Biochemist: The target is a PIN domain-containing protein from Sphingomonas, and the design is a 92-residue minibinder.

Target sequence: MNLMLDTNAVLWWFEDNPRLGKARELIKSNTGGVAVSVVSLWECVIKSKTGKLQVAIERLERELADQGFERLSITRQHLARLEALVPMHRDPFDLMIIAQAQVEGYTIVTSDARFGDYPVPVIRCG

Starting binder: QEEEEEEQERAQAFLAMFRELVELLLDAESGEEAIELLEVYADAFAEVDDYGDDDDDDDDFFDDMSDEEEERFIEEFDSRFNNYIDKIKRRR

Co-folded model of the target and the binder:
């Protein structure tokens, strides 16, 4: 199973936060790839700037590499898919994650129930 | 319906703004330039966010904005973005 962690899921993984719940064992035992979108890294920078998060982006990138998680960049195909989405909520970072997962064939690990409104496989955590 | 069309227009404006940001981030010449672009977005958001009223652990950053706050955010972003672009053109 190829997994994509949303922003909160990757932070909870990094923090050993129990809110990740049963998804932690799924991620640990996964034999497929685990990816984190570059937009989650961008969201972390924004949240840090607004005082809602305290994380060093260089450390986060290093930890992702140490875990063997793919840092997924944005392609033109991802942008085309984003333009084709019918948005049902306003979070553009979430919408990009959905677009990337649709193009690449990932299952999204997220605590946000609204991801279930889109035609993409979702595993709930949190 | 008129309500559905207004909501679609706001959604399109929000996505267009984000797409512009993404395209510039993909073309950024350095990590420092990418951070400056993200700061433009964050600063516009900080201007419309009430910083200390009700801190909760909810991470629904963008979905907590009212329609009025969203419109103000777009205006603040456009203003700050244009100033940033003018600044970068003077550097280059």
């Amino acid at each position: 199973m190829n997994l994509m962690l949303d922003t909160n899921a990757v932070l909870w993984w990094f923090e050993d936060n129990p809110r990740l719940g049963k998804a932690r064992e799924l991620i640990k035992s996964n034999t497929g790839g685990v990816a984190v979108s570059v937009v989650s890294l961008w969201e972390c920078v924004i949240k840090s700037k607004t005082g809602k998060l305290q994380v060093a982006i260089e450390r986060l990138e290093r930890e992702l590499a140490d875990q063997g998680f793919e840092r997924l960049s944005i392609t033109r195909q991802h942008l085309a898919r984003l333009e084709a989405l019918v948005p049902m909520h306003r979070d553009p970072f979430d919408l990009m994650i959905i677009a990337q997962a649709q193009v690449e064939g990932y299952t999204i690990v997220t605590s946000d129930a609204r991801f279930g409104d889109y035609p993409v496989p979702v595993i709930r955590c949190g | 319906q008129e309500e559905e069309e207004e909501e679609q227009e706001r959604a399109q404006a929000f996505l267009a703004m984000f797409r512009e940001l993404v395209e510039l981030l993909l073309d950024a010449e350095s990590g420092e330039e990418a951070i400056e672009l993200l700061e433009v977005y964050a600063d516009a958001f900080a201007e419309v966010d009430d910083y200390g009223d009700d801190d909760d652990d909810d991470d629904d950053f963008f979905d907590d904005m009212s329609d009025e706050e969203e419109e103000r955010f777009i205006e603040e972003f456009d203003s700050r973005f244009n100033n940033y672009i003018d600044k970068i053109k003077r550097r280059r």

What is the site like?

Structural biologist: It is a hydrophobic surface, including target W42, I46, L82, P92 and F93, bordered by basic residues such as K49, K52, R90 and R114. The binder covers it mainly with helices 1 and 2 and an acidic loop. Nothing here is measured: the structures and all effects on binding are a model's predictions. Each candidate is compared with the parent sequence, the best binder so far.

Biochemist: What does D57Q+F61D+S66K do?

Structural biologist: Predicted binding is reduced. Binder F61, in the loop, lies against target I46, K47 and K52, while binder D57 and S66 have no stable partners. Replacing that ring with a carboxylate is the likeliest cost, but the candidate cannot be placed reliably and no substitution is isolated.

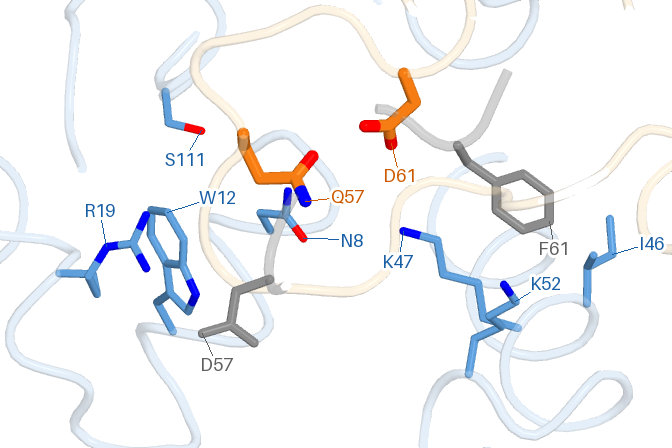
F61D and D57Q near target I46, K47 and K52, with old side chains gray, new ones orange and target residues blue. Each close-up shows one of several predicted models, with close polar atoms joined by dashes; the text counts only contacts that most of the models share.

Biochemist: And D59S alone?

Structural biologist: Predicted binding is essentially unchanged. The loop aspartate only grazes target K47 and serine finds no lasting partner, so little seems to be at stake.

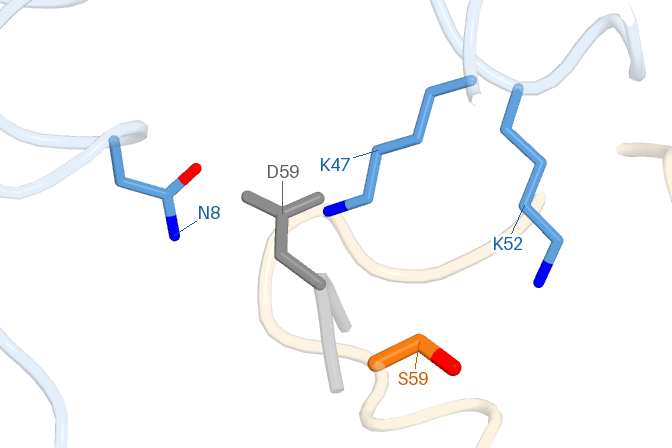
D59S with target N8, K47 and K52.

Biochemist: What about D59S+D63E+M65L?

Structural biologist: It ranks about level with the parent sequence. Binder E63 retains the negative charge and the salt bridge to target R114. Both 63 and 65 lose their hydrogen bonds with target R90, which suggests these are dispensable here.

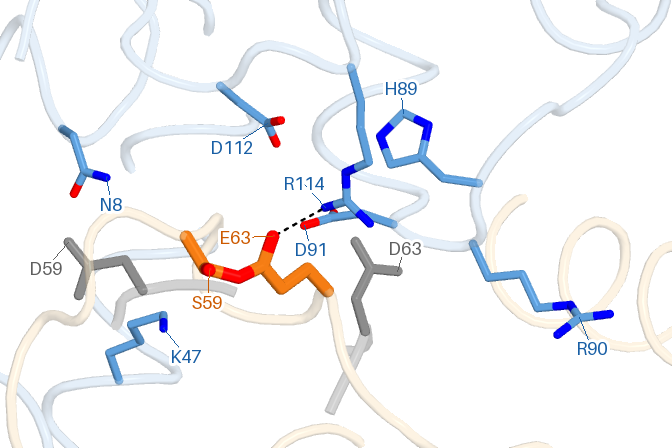
D63E and D59S with target K47, R90 and R114.

Biochemist: How does L38R+D43E+D59S fare?

Structural biologist: It is a far poorer predicted binder. Binder L38, on helix 2, nestles against target W42, V45 and I46, whereas the other two positions hardly reach the target. A charge probably suits that greasy patch badly, though there is no dependable structure to confirm it.

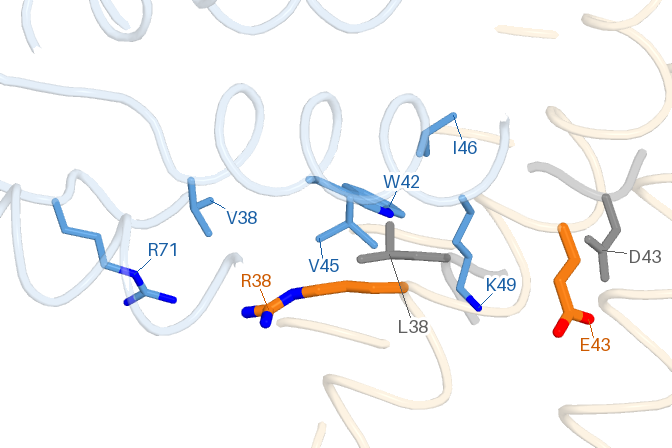
L38R and D43E with target W42, V45, I46 and K49.

Biochemist: And R10V+F14Q+L38K?

Structural biologist: It ranks far worse, and its placement is uncertain. Binder R10 and F14, on helix 1, make little or no contact beforehand, so suspicion again falls on a charge replacing the leucine at 38.

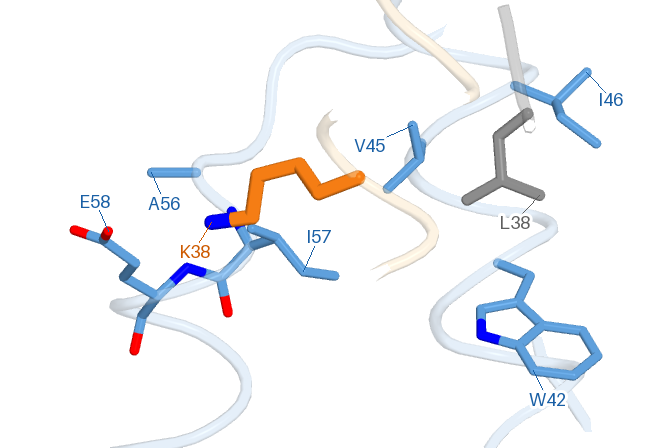
L38K laid onto the parent's pose, beside target W42, V45 and I46.

Biochemist: What happens with F18Y+A42G+D59E?

Structural biologist: Predicted binding is greatly reduced. Binder F18 sits among target L82, P92, F93 and M96, where an added hydroxyl may lack a partner. Glycine at 42 removes a methyl from target I46 and K49 and could loosen helix 2. Without a trustworthy pose, both remain guesses.

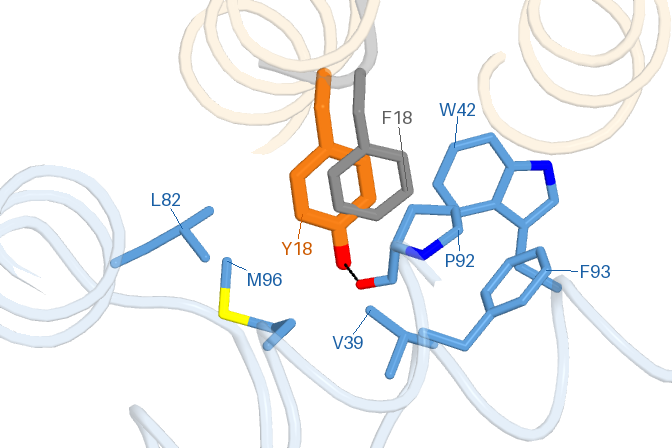
F18Y among target L82, P92, F93 and M96.

Biochemist: And with F18Y+R19I+E70D?

Structural biologist: This also ranks far worse, with no clear binding mode. F18Y is the shared suspect, but R19I removes a salt bridge to target E83, and E70D shortens a side chain paired with target R90, so the blame cannot be assigned.

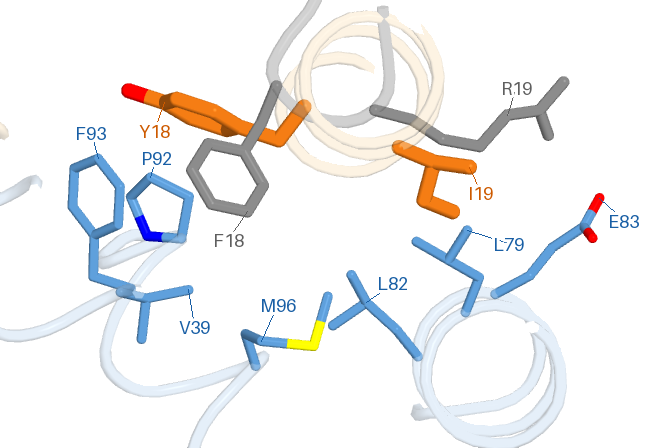
F18Y and R19I with target L82, E83 and F93.

Biochemist: What comes of F14I+D57Y+E70A?

Structural biologist: Predicted binding is greatly improved, and this becomes the parent sequence. Where the loop aspartate had no stable contact, binder Y57 rests against target L11, W12, E15 and L53, hydrogen bonds to W12 and E15, and makes a backbone hydrogen bond with K47. Tyrosine offers both a ring and a polar tip to this mixed patch. Binder I14 settles against target R90 and P92, and although E70A gives up a salt bridge to R90, binder E7 forms one. The tyrosine looks like the main gain, but it is not tested alone.

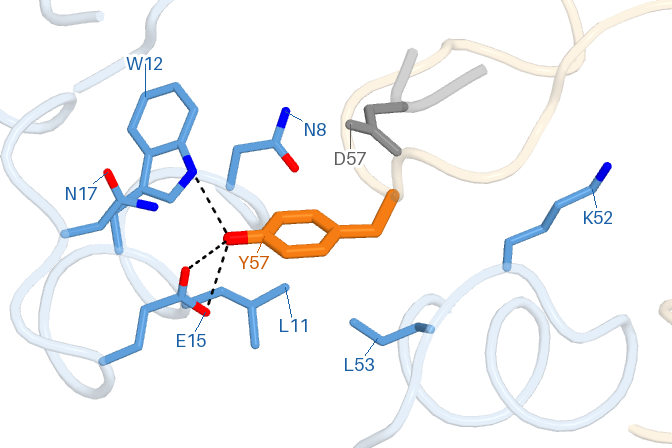
D57Y with target L11, W12, E15 and L53, the old binder laid onto the new pose.

Biochemist: What does L38R do by itself?

Structural biologist: It ranks worse. Arginine keeps contact with target W42 but loses V45 and I46, supporting the idea that leucine's branched, nonpolar shape fits this patch.

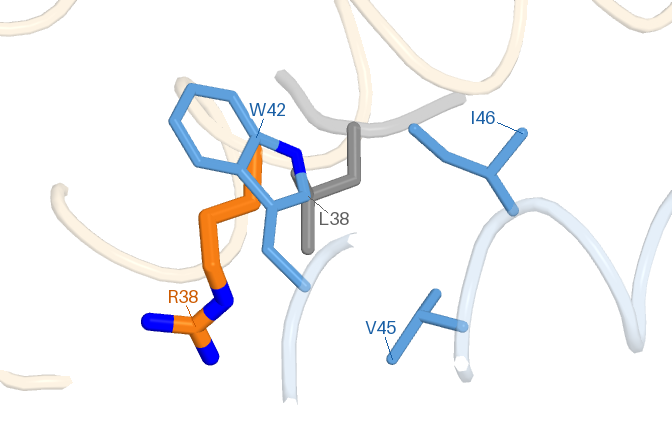
L38R beside target W42, V45 and I46.

Biochemist: How about F45L+F62S+A70F?

Structural biologist: Predicted binding is roughly unchanged. F62S strips the loop's packing against target R90, D91, P92 and F93, while binder L45 meets target T50 and binder F70 leans on R90. The gains may offset the loss, or the ring at 62 may matter less than it appears to.

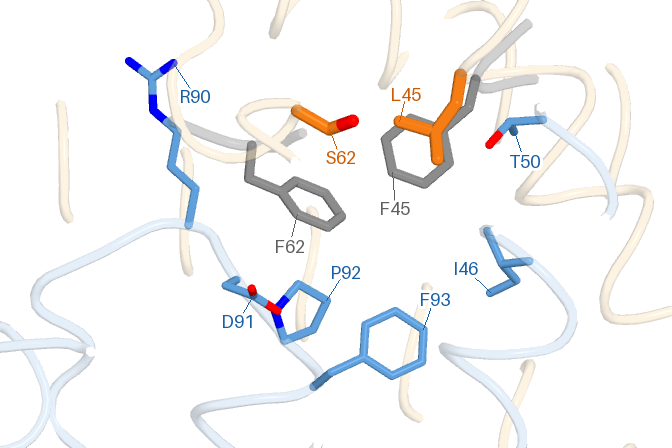
F62S and F45L with target T50, R90, P92 and F93.

Biochemist: And D67N?

Structural biologist: It is a better predicted binder and is carried forward. On helix 3, a salt bridge to target R90 becomes a hydrogen bond. That alone doesn't explain the gain; perhaps a very acidic binder benefits from shedding a charge while keeping a polar contact.

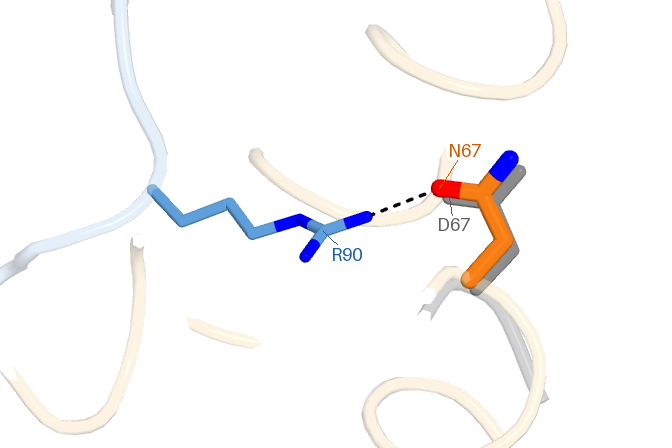
D67N beside target R90.

Biochemist: Where does L25Y+E39Y+D58N land?

Structural biologist: It ranks worse than the parent sequence. Binder Y25 still touches target W42, but positions 39 and 58 lose salt bridges to target K49 and R19, leaving only packing. Binder L38 also slips off target I46. Any of these losses could contribute.

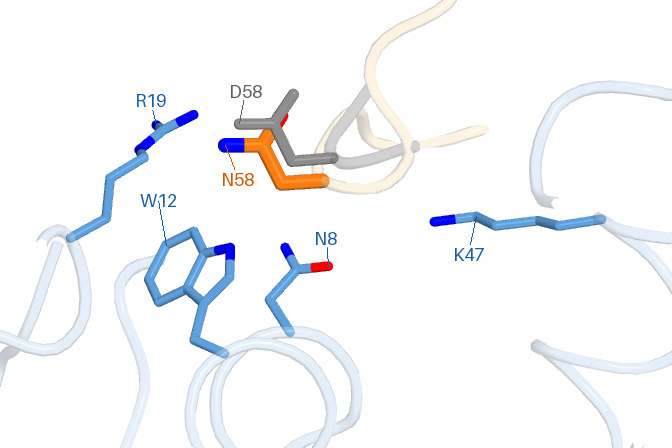
D58N with target N8, W12 and R19.

Biochemist: What about I14L+L38M+D58W?

Structural biologist: Predicted binding is sharply reduced. Position 14 loses target P92, and 38 loses target V45. Binder W58 abandons the salt bridge with target R19 and lies on I46 and K47, while binder Y57 loses its packing against target E15. The bulky ring may be distorting the loop, though the other substitutions could share the cost.

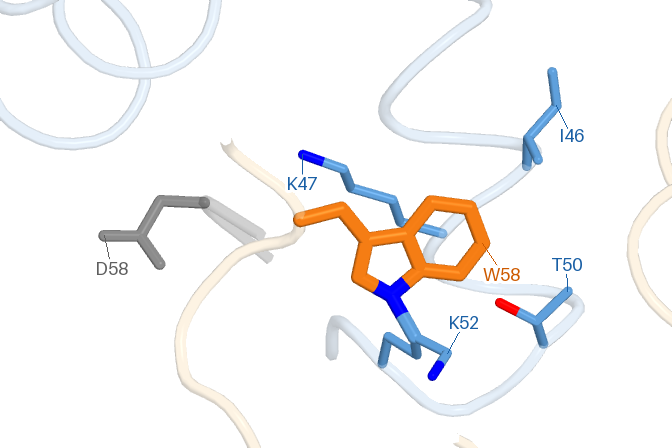
D58W near target I46 and K47, the old binder laid onto the new pose.

Biochemist: And R10T+D49V+D55G?

Structural biologist: There is no appreciable change in rank. Binder T10 replaces a repulsion from target R90 with a hydrogen bond. Binder V49 loses the salt bridge to target K52, but binder D59 picks one up, while binder E7 and D60 lose theirs. The exchanges seem to cancel.

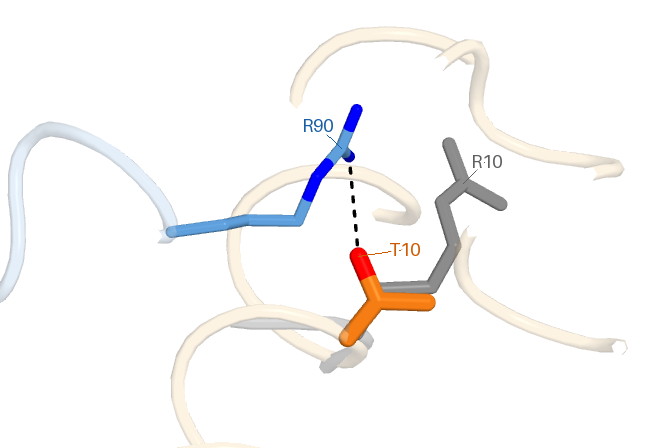
R10T beside target R90.

Biochemist: How does A11R+E39N+D63Y compare?

Structural biologist: It ranks better and becomes the parent sequence. Alanine at 11 reaches only target P87, whereas arginine extends along P87, M88, H89 and R90 and hydrogen bonds to the backbone of P87 and M88. This plausibly outweighs the salt bridges to target K49 and R114 lost at 39 and 63, although D63Y also removes a repulsion from target D112.

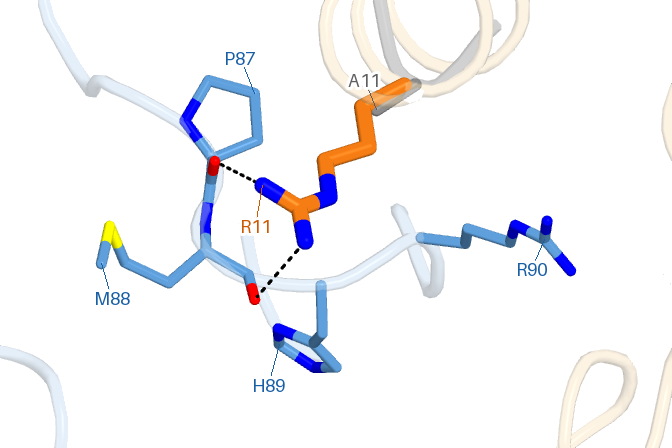
A11R along target P87, M88, H89 and R90.

Biochemist: What does L38R do in this background?

Structural biologist: It gives a poorer predicted binder. Once more arginine holds only target W42, and binder Y41 also loses target I46, consistent with this patch preferring leucine.

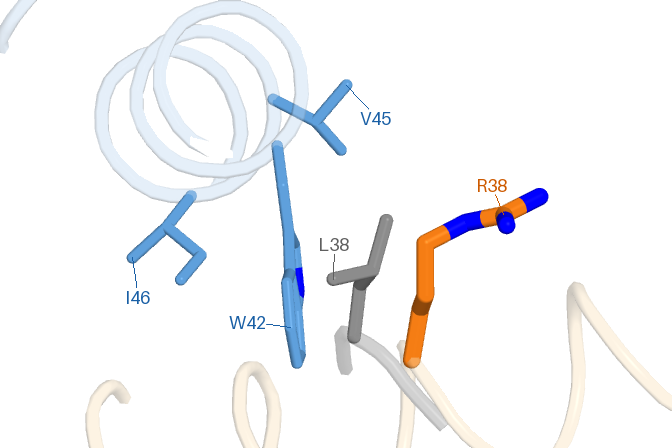
L38R with target W42, V45 and I46.

Biochemist: And E7I?

Structural biologist: Predicted binding is greatly reduced. Glutamate on helix 1 forms a salt bridge with target R90, which isoleucine merely brushes, and binder D59 loses its backbone hydrogen bond with target K47. Both contacts also vanish in R10T+D49V+D55G without a net penalty, so they don't fully explain the drop. The acid may matter more with binder R10 and R11 nearby.

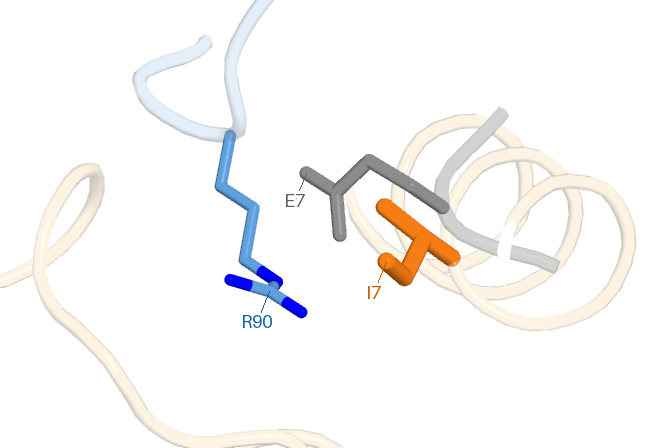
E7I beside target R90.

Biochemist: Which design is best overall?

Structural biologist: The one carrying A11R+F14I+E39N+D57Y+D63Y+D67N+E70A. It ranks far better than the start, and its interface is predicted with confidence.

Final binder: QEEEEEEQERRQAILAMFRELVELLLDAESGEEAIELLNVYADAFAEVDDYGDDDDYDDDFFYDMSNEEAERFIEEFDSRFNNYIDKIKRRR

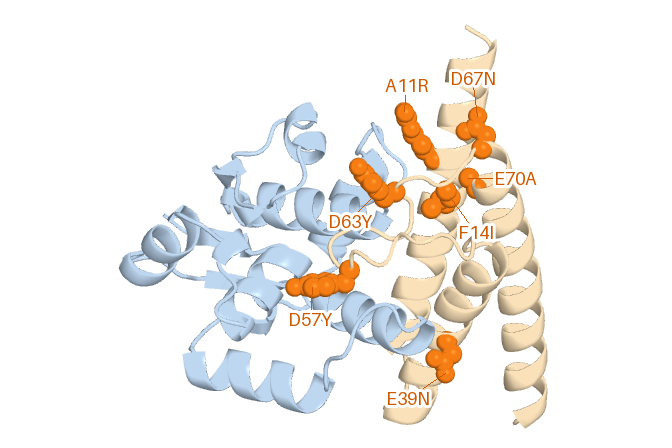
The final complex, with the target pale blue, the binder pale orange and side chains that differ from the start as orange spheres.

Biochemist: So what does this target want from a binder?

Structural biologist: The predictions favor a nonpolar center, with binder L38 on target W42, V45 and I46, and binder F18 on target P92, F93 and M96. In the loop, they favor tyrosine at 57 reaching target W12 and E15, aspartate at 58 facing target R19, and phenylalanine at 61 against target I46 and K47. Around target P87 to P92, they favor a binder with glutamate at 7, arginine at 11, isoleucine at 14 and asparagine at 67. Of these preferences, only those at 7, 38 and 67 rest on single substitutions.

Binder positions 49, 62 and 63 appear more forgiving. The predictions argue against a positive charge at 38 or isoleucine at 7 and, less directly, against a hydroxyl at 18, a bulky ring at 58 or an acid at 61.